# Side-chain replacements in a minibinder against MraZ

The target is the transcriptional regulator MraZ from Sphingomonadales.

Target sequence: MADRELFEGFALQAVDQKGRVAIPADLRAAAERNSDIRQIVVGLHPFDPCLSAHDLSWSKEKYERLDRKEQQAADRGEDADPRAKRRAFGQVEKAPFDDSGRFVIPPFFRMKAGIQKWALFYGSGETFDIWAPERLMGDPDADPTLREICEYLCQAKGVTL

Starting binder sequence: GLEEILDLKRILKKLKKKFHKAVNLFFKIKDELSEAYESPEVTDEEIAAIQQRLAAAQVKYEALLNQWEYNLNRLDAAEAEYAAENQ

Modelled complex:
Amino acid sequence: MADRELFEGFALQAVDQKGRVAIPADLRAAAERNSDIRQIVVGLHPFDPCLSAHDLSWSKEKYERLDRKEQQAADRGEDADPRAKRRAFGQVEKAPFDDSGRFVIPPFFRMKAGIQKWALFYGSGETFDIWAPERLMGDPDADPTLREICEYLCQAKGVTL
Amino acid sequence: GLEEILDLKRILKKLKKKFHKAVNLFFKIKDELSEAYESPEVTDEEIAAIQQRLAAAQVKYEALLNQWEYNLNRLDAAEAEYAAENQ
Repeated sequence: MADRELFEGFALQAVDQKGRVAIPADLRAAAERNSDIRQIVVGLHPFDPCLSAHDLSWSKEKYERLDRKEQQAADRGEDADPRAKRRAFGQVEKAPFDDSGRFVIPPFFRMKAGIQKWALFYGSGETFDIWAPERLMGDPDADPTLREICEYLCQAKGVTL
Repeated sequence: GLEEILDLKRILKKLKKKFHKAVNLFFKIKDELSEAYESPEVTDEEIAAIQQRLAAAQVKYEALLNQWEYNLNRLDAAEAEYAAENQ
């Protein structure tokens, strides 16, 4: 198994009127080193009110991990959650990115996450998150440090939410 | 066999290159459209023509991605078969 480059770091990126945004340089570099094709998979985050995204090569490993979890549940005499694979593979969209790392956030997911003029990117290892800053700042359960990062980035760019 | 695996790898490399070029063109046309909306001299007819080119570029890169995915699945199957025959 080839070593994967991890998604690390954070950045606040402008989203244009058509939903186009640039993947931050470090996250884009990880995606390109992990996958032969400039394609990301975008879906809803399973726990937080944001998007979860990854490079295309992760999809096979994601399937294998879910399949192992199902087998482990069966070995214990338990029922697998059939919704896990549905969310992971059915409730996603593929989006290509160009040489500059720009992609269009799929409209359905942009609406669900509340993404407007700004998107906060945050690396989470095998995947990265895409937040609407407004949603993050209004979430009482949000990680306090992530909220502080969001405030820092907004101040640095002169962004008023 | 091994010959099929090598052929599929060649096809995939070619499709990847075409896909990346098609995606870059798609985004170049999106830049043209954005500039057209900001120019008071550009007519509605000219904007519509750019929009048609954008839609065609999208159809093209989607078709290339589908072809690439199809051949990738064939490669995975061929590699699994070869591995099983040569364990």

All structures and outcomes described here are computed predictions rather than measurements, and real binding may differ.

## The second helix and the amino-terminal end

Trial 1 makes the replacement L65F in the binder's second helix, and predicted binding is greatly improved over the starting design. Leu65 only grazes the target's Ile37, Gln39 and Lys94, whereas Phe65 rests against them and also reaches the target's Leu56. Nearby, the binder's Phe19 gains contact with target Gln39, while its His20 loses contact with target Ile37. The broad aromatic ring probably fills space that leucine leaves open, burying more nonpolar surface. This variant becomes the reference, the best design so far, on which the next replacement is made and against which it is judged.

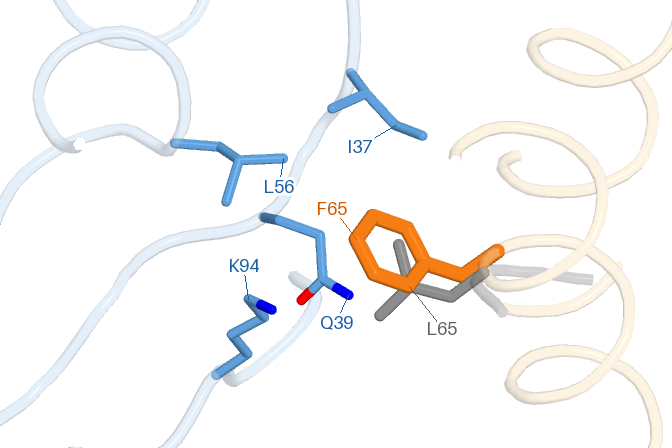
L65F, with the old side chain in gray, the new one in orange, and the target's Ile37, Gln39, Leu56 and Lys94 in blue. Dashes in these pictures mark polar contacts in a single prediction; the description keeps to bonds found in a majority of the models.

In trial 2, D7L renders the binder neither more nor less potent in the prediction. Position 7 lies early in the first helix, where neither aspartate nor leucine makes lasting contact with the target. That separation probably explains why exchanging a charge for a hydrocarbon matters so little. The reference keeps Asp7.

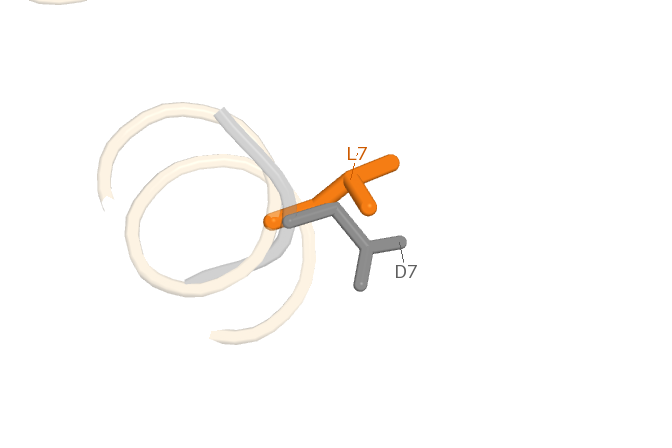
D7L, with no target residue near enough to be drawn.

## The middle of the first helix

Trial 3 tests V23I, which, per the model, probably lowers affinity sharply. Val23 sits against the target's Pro96, Phe97 and Asp98, where a strand runs into a loop. Ile23 touches the same residues, but the binder's Phe19 loses its contact with target Pro96. Isoleucine is just one methylene group larger than valine, so the site appears to be snug, with added bulk disturbing the neighboring packing. Val23 stays.

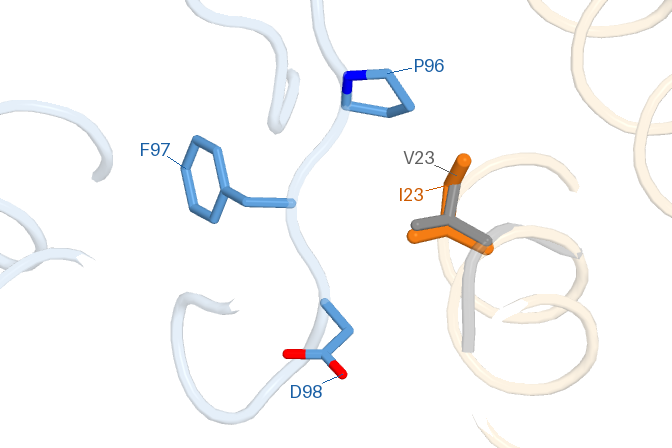
V23I beside the target's Pro96, Phe97 and Asp98.

In the F27L variant of trial 4, predicted recognition of the target is far poorer. Phe27 lies across the target's strand residues Arg20, Arg102, Phe103 and Val104 and its loop residue Asp98. With leucine, the model cannot place the binder reliably, so no new contacts can be described. A flat ring can cover both nonpolar groups and the aliphatic stems of arginines, and leucine, though hydrophobic, probably lacks the breadth to do so. Phe27 is retained.

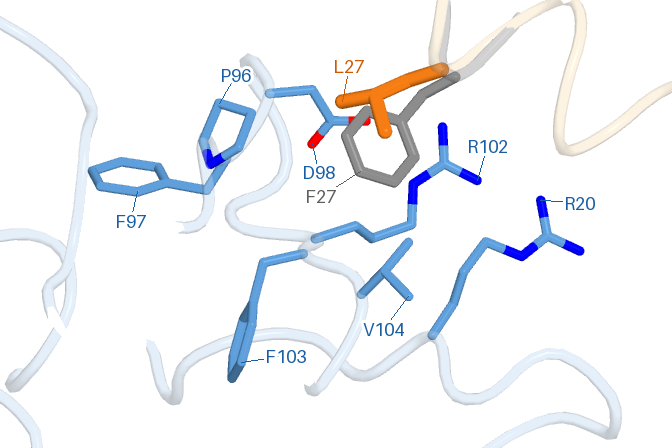
F27L laid onto the reference pose, among the target's Arg20, Asp98, Arg102, Phe103 and Val104.

## The first helix near the target's Lys18 and Arg20

Trial 5 introduces Y37F, which does essentially nothing to modelled binding relative to the reference. Tyrosine and phenylalanine alike only brush Lys18 in a target loop, suggesting that the tyrosine hydroxyl contributes little. The salt bridge from the binder's Glu69 to the target's Lys94 disappears without evident cost. The reference is unchanged.

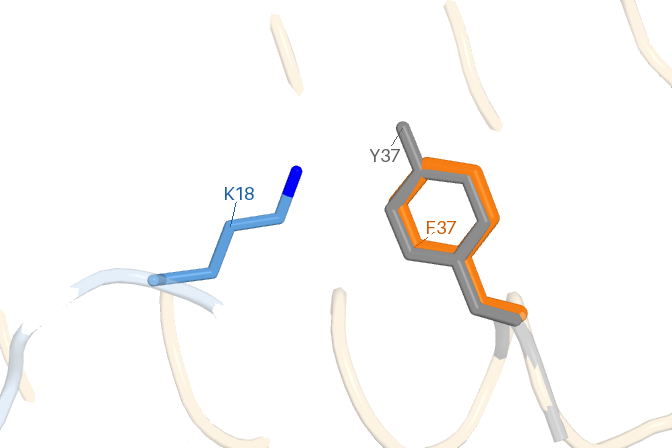
Y37F next to the target's Lys18.

Under Y37E, in trial 6, predicted binding to the target is improved. Where the tyrosine ring makes a glancing contact, Glu37 forms a salt bridge with the target's Lys18. A carboxylate complements the lysine's positive charge as neither aromatic side chain can, which probably accounts for the gain, even though the bridge between binder Glu69 and target Lys94 is again absent. The new reference carries L65F and Y37E.

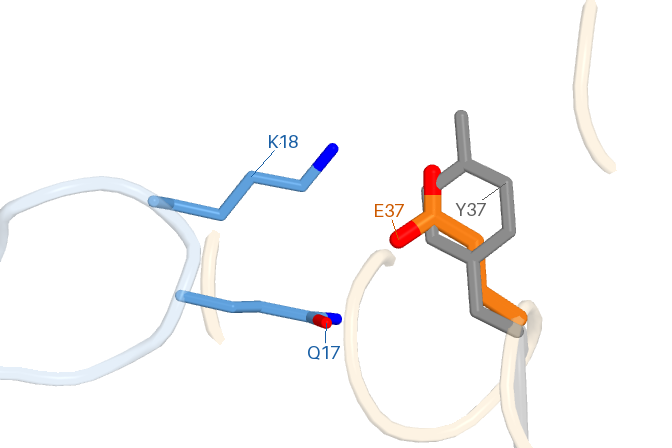
Y37E with the target's Gln17 and Lys18.

In trial 7, K30S is predicted to render the binder more potent. Lys30 lies against the target's Arg20 and Val104, bringing its positive charge near the arginine's. Ser30 gives up Val104 but stays against Arg20 and forms hydrogen bonds with it, including through the backbone. The binder's Leu33 also settles against the target's Lys18. Relief of charge repulsion, the hydrogen bonds and the added packing may all contribute. K30S joins L65F and Y37E in the reference.

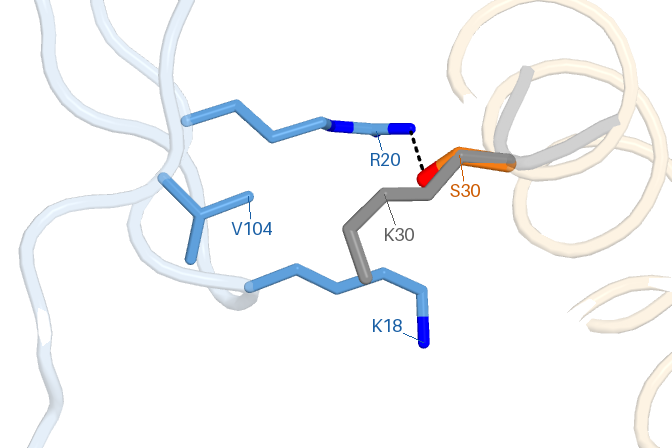
K30S with the target's Lys18, Arg20 and Val104.

## The target surface from Pro96 to Val104

Trial 8 makes the replacement F27N, and the model indicates that it probably lowers affinity by a wide margin. Phe27 spans the patch around the target's Arg20, Arg102 and Phe103, but with asparagine, as with leucine, no dependable bound arrangement emerges. A short polar amide presumably cannot supply the surface that the ring buries. The replacement is not kept.

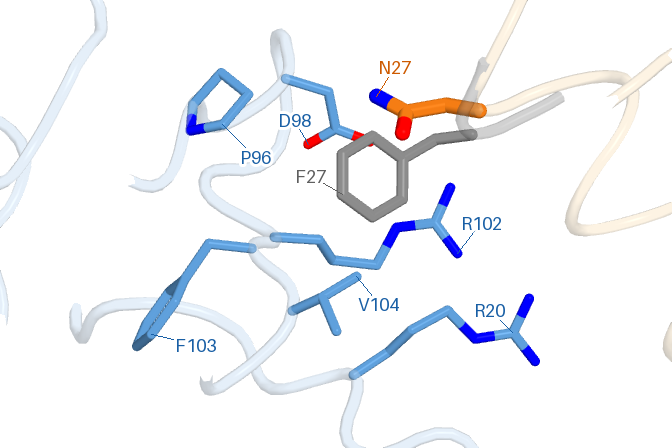
F27N superimposed on the reference pose, with the target's Arg20, Pro96, Asp98, Arg102, Phe103 and Val104.

In the F27W variant of trial 9, computed recognition of the target is poorer. Trp27 keeps the partners of phenylalanine and adds a hydrogen bond to the backbone of the target's Arg102. Its neighbors on the binder, however, give up contacts: Asn24 no longer rests on target Asp99, Ser30 no longer rests on target Arg20, and Asp31 loses its salt bridge to that arginine. The larger ring seems to suit the patch while crowding the polar interactions around it, so a new hydrogen bond need not bring a net gain. The reference keeps Phe27.

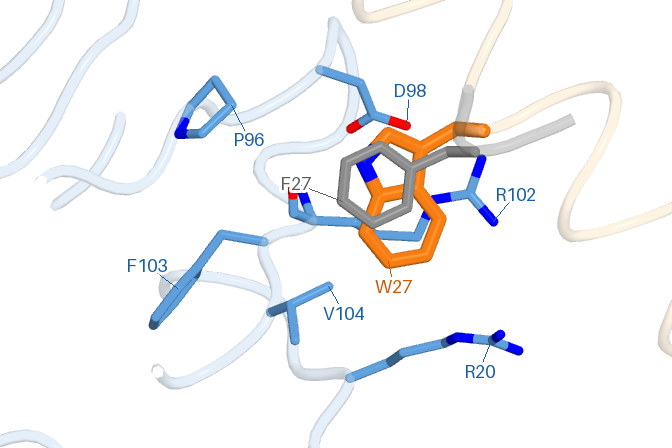
F27W among the target's Arg20, Pro96, Asp98, Arg102, Phe103 and Val104.

The expected effect of V23M, in trial 10, is to reduce binding greatly relative to the reference. Met23 still meets the target's Pro96 and Phe97 but loses the contact that valine makes with Asp98. Branched isoleucine and flexible methionine both fare badly, which supports the inference that this site needs a compact side chain and that hydrophobicity alone is insufficient. Val23 remains.

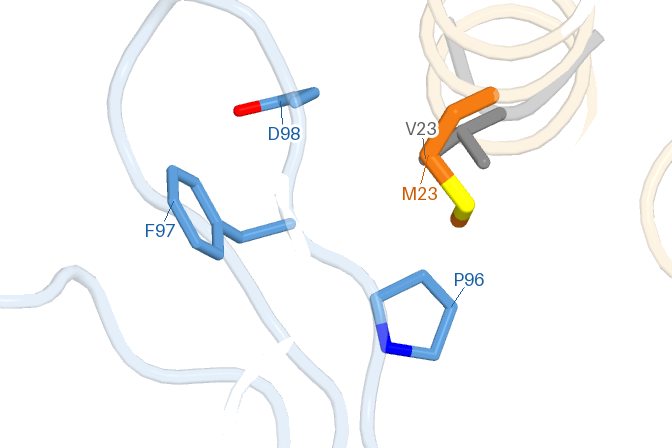
V23M beside the target's Pro96, Phe97 and Asp98.

Under F27V, in trial 11, modelled binding is severely impaired. Val27 reaches only the target's Asp98, leaving behind the contacts that the ring makes with Arg20, Arg102, Phe103 and Val104. Every smaller side chain tried at this position costs more than tryptophan does, so broad aromatic coverage appears to be the main requirement. Phe27 is again retained.

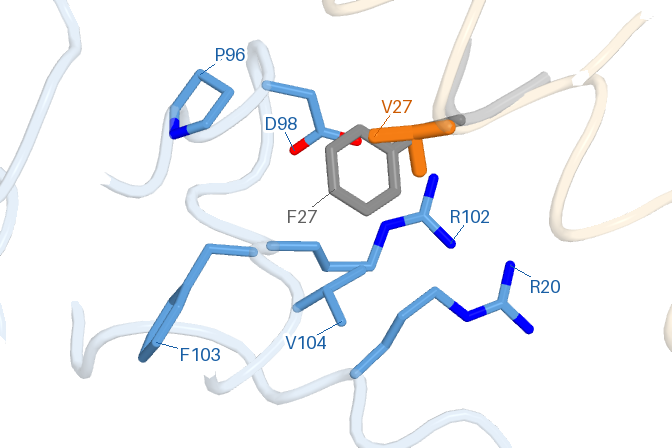
F27V with the target's Arg20, Pro96, Asp98, Arg102, Phe103 and Val104.

## Along the second helix

In trial 12, L72S leaves the predicted potency of the binder about where it was. Neither Leu72 nor Ser72 holds a persistent contact with the target, which is probably why a small polar group can stand in for a larger nonpolar one. The reference keeps Leu72.

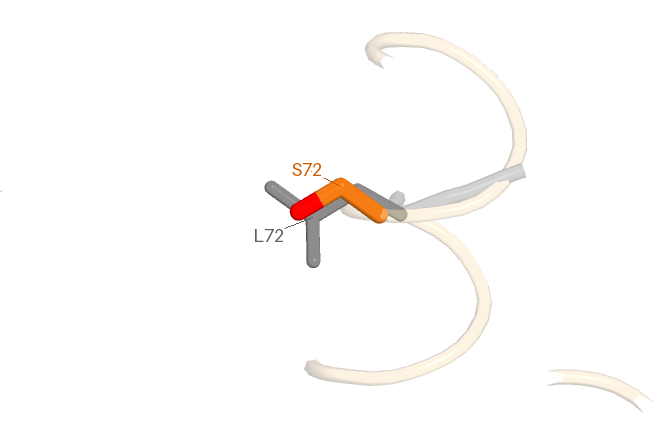
L72S, with no target residue within drawing distance.

Trial 13 tests E69D, which, per the model, probably does not alter affinity. In the current reference, Glu69 does form its salt bridge with the target's Lys94. Aspartate has the same charge on a shorter arm and makes no stable contact with the target. The bridge therefore seems to add little, as is common for ion pairs that compete with water. The replacement is not carried forward.

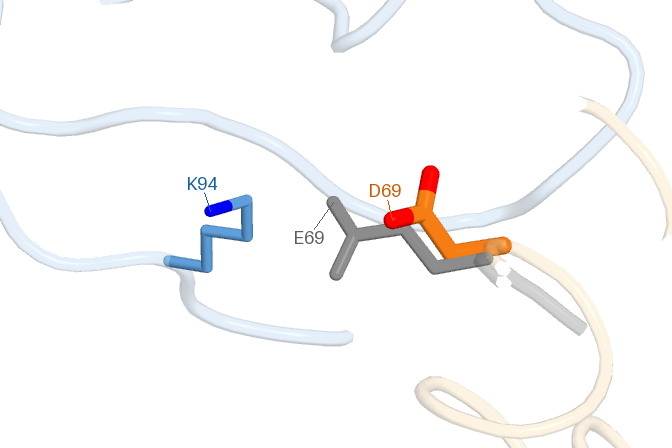
E69D near the target's Lys94.

In the Y61H variant of trial 14, recognition of the target is predicted to be intact. Tyr61 leans on the target's Pro96, and His61 does likewise. Aromatic rings often pair well with proline, and the smaller imidazole apparently offers enough surface here. With no clear gain, Tyr61 stays.

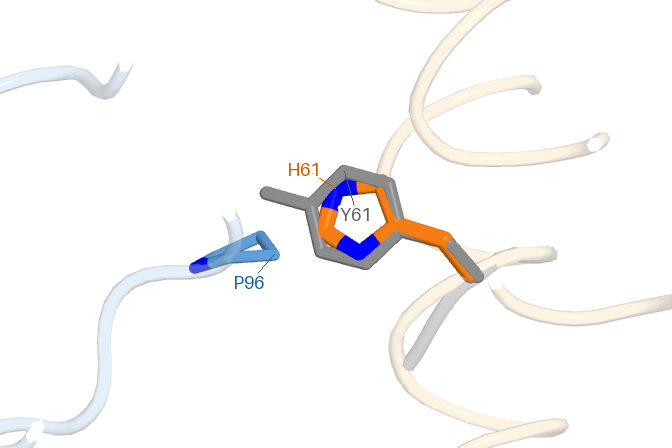
Y61H beside the target's Pro96.

Trial 15 introduces E69Q, which has essentially no effect on computed binding relative to the reference. Glutamine keeps the length of glutamate but lacks its charge, and the salt bridge to the target's Lys94 gives way to a faint contact with its Leu56. Together with E69D, this suggests that the ion pair is dispensable. The reference is unchanged.

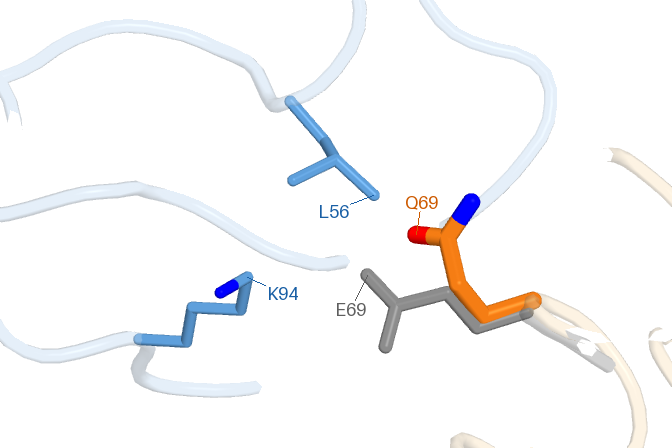
E69Q with the target's Leu56 and Lys94.

## The interface as a whole

The best design is the reference established in trial 7, carrying K30S, Y37E and L65F. It is predicted to bind far better than the starting design, and its interface is modelled with confidence.

Final binder sequence: GLEEILDLKRILKKLKKKFHKAVNLFFKISDELSEAEESPEVTDEEIAAIQQRLAAAQVKYEALFNQWEYNLNRLDAAEAEYAAENQ

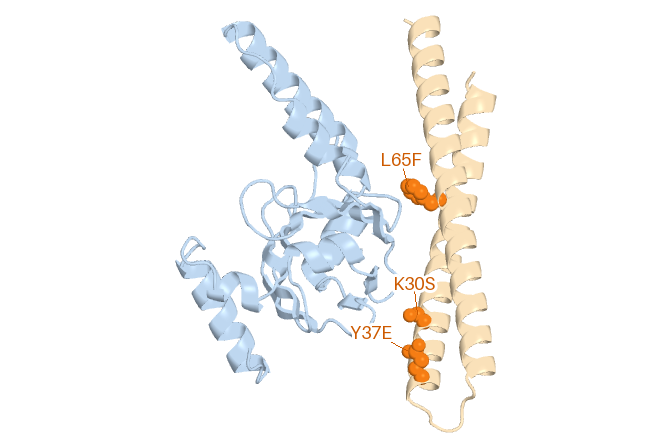
The final complex, with the target in pale blue, the binder in pale orange, and the side chains changed by K30S, Y37E and L65F as orange spheres.

The predictions favor a closely fitted nonpolar center. On the binder's first helix, this means compact valine at position 23, against the target's Pro96 to Asp98, and phenylalanine at 27, over the target's Arg20 and Arg102 to Val104. On the second helix, phenylalanine is preferred to leucine at 65, facing the target's Ile37 and Leu56. The binder's Phe19, His20 and Trp68 add packing, and its Lys16, Asn24, Asp31 and Ser34 add polar contacts, although no trial tests these positions.

Near the target's basic residues, the predictions favor complementary polar groups: a small hydrogen-bonding serine at binder position 30 for Arg20, and an acidic glutamate at 37 for Lys18. Binder positions 7, 61, 69 and 72 tolerate the replacements tried. The choices to avoid, according to the model, are side chains larger than valine at 23, a lysine at 30 beside the target's Arg20, and, at 27, the bulkier tryptophan or, above all, a smaller nonaromatic residue.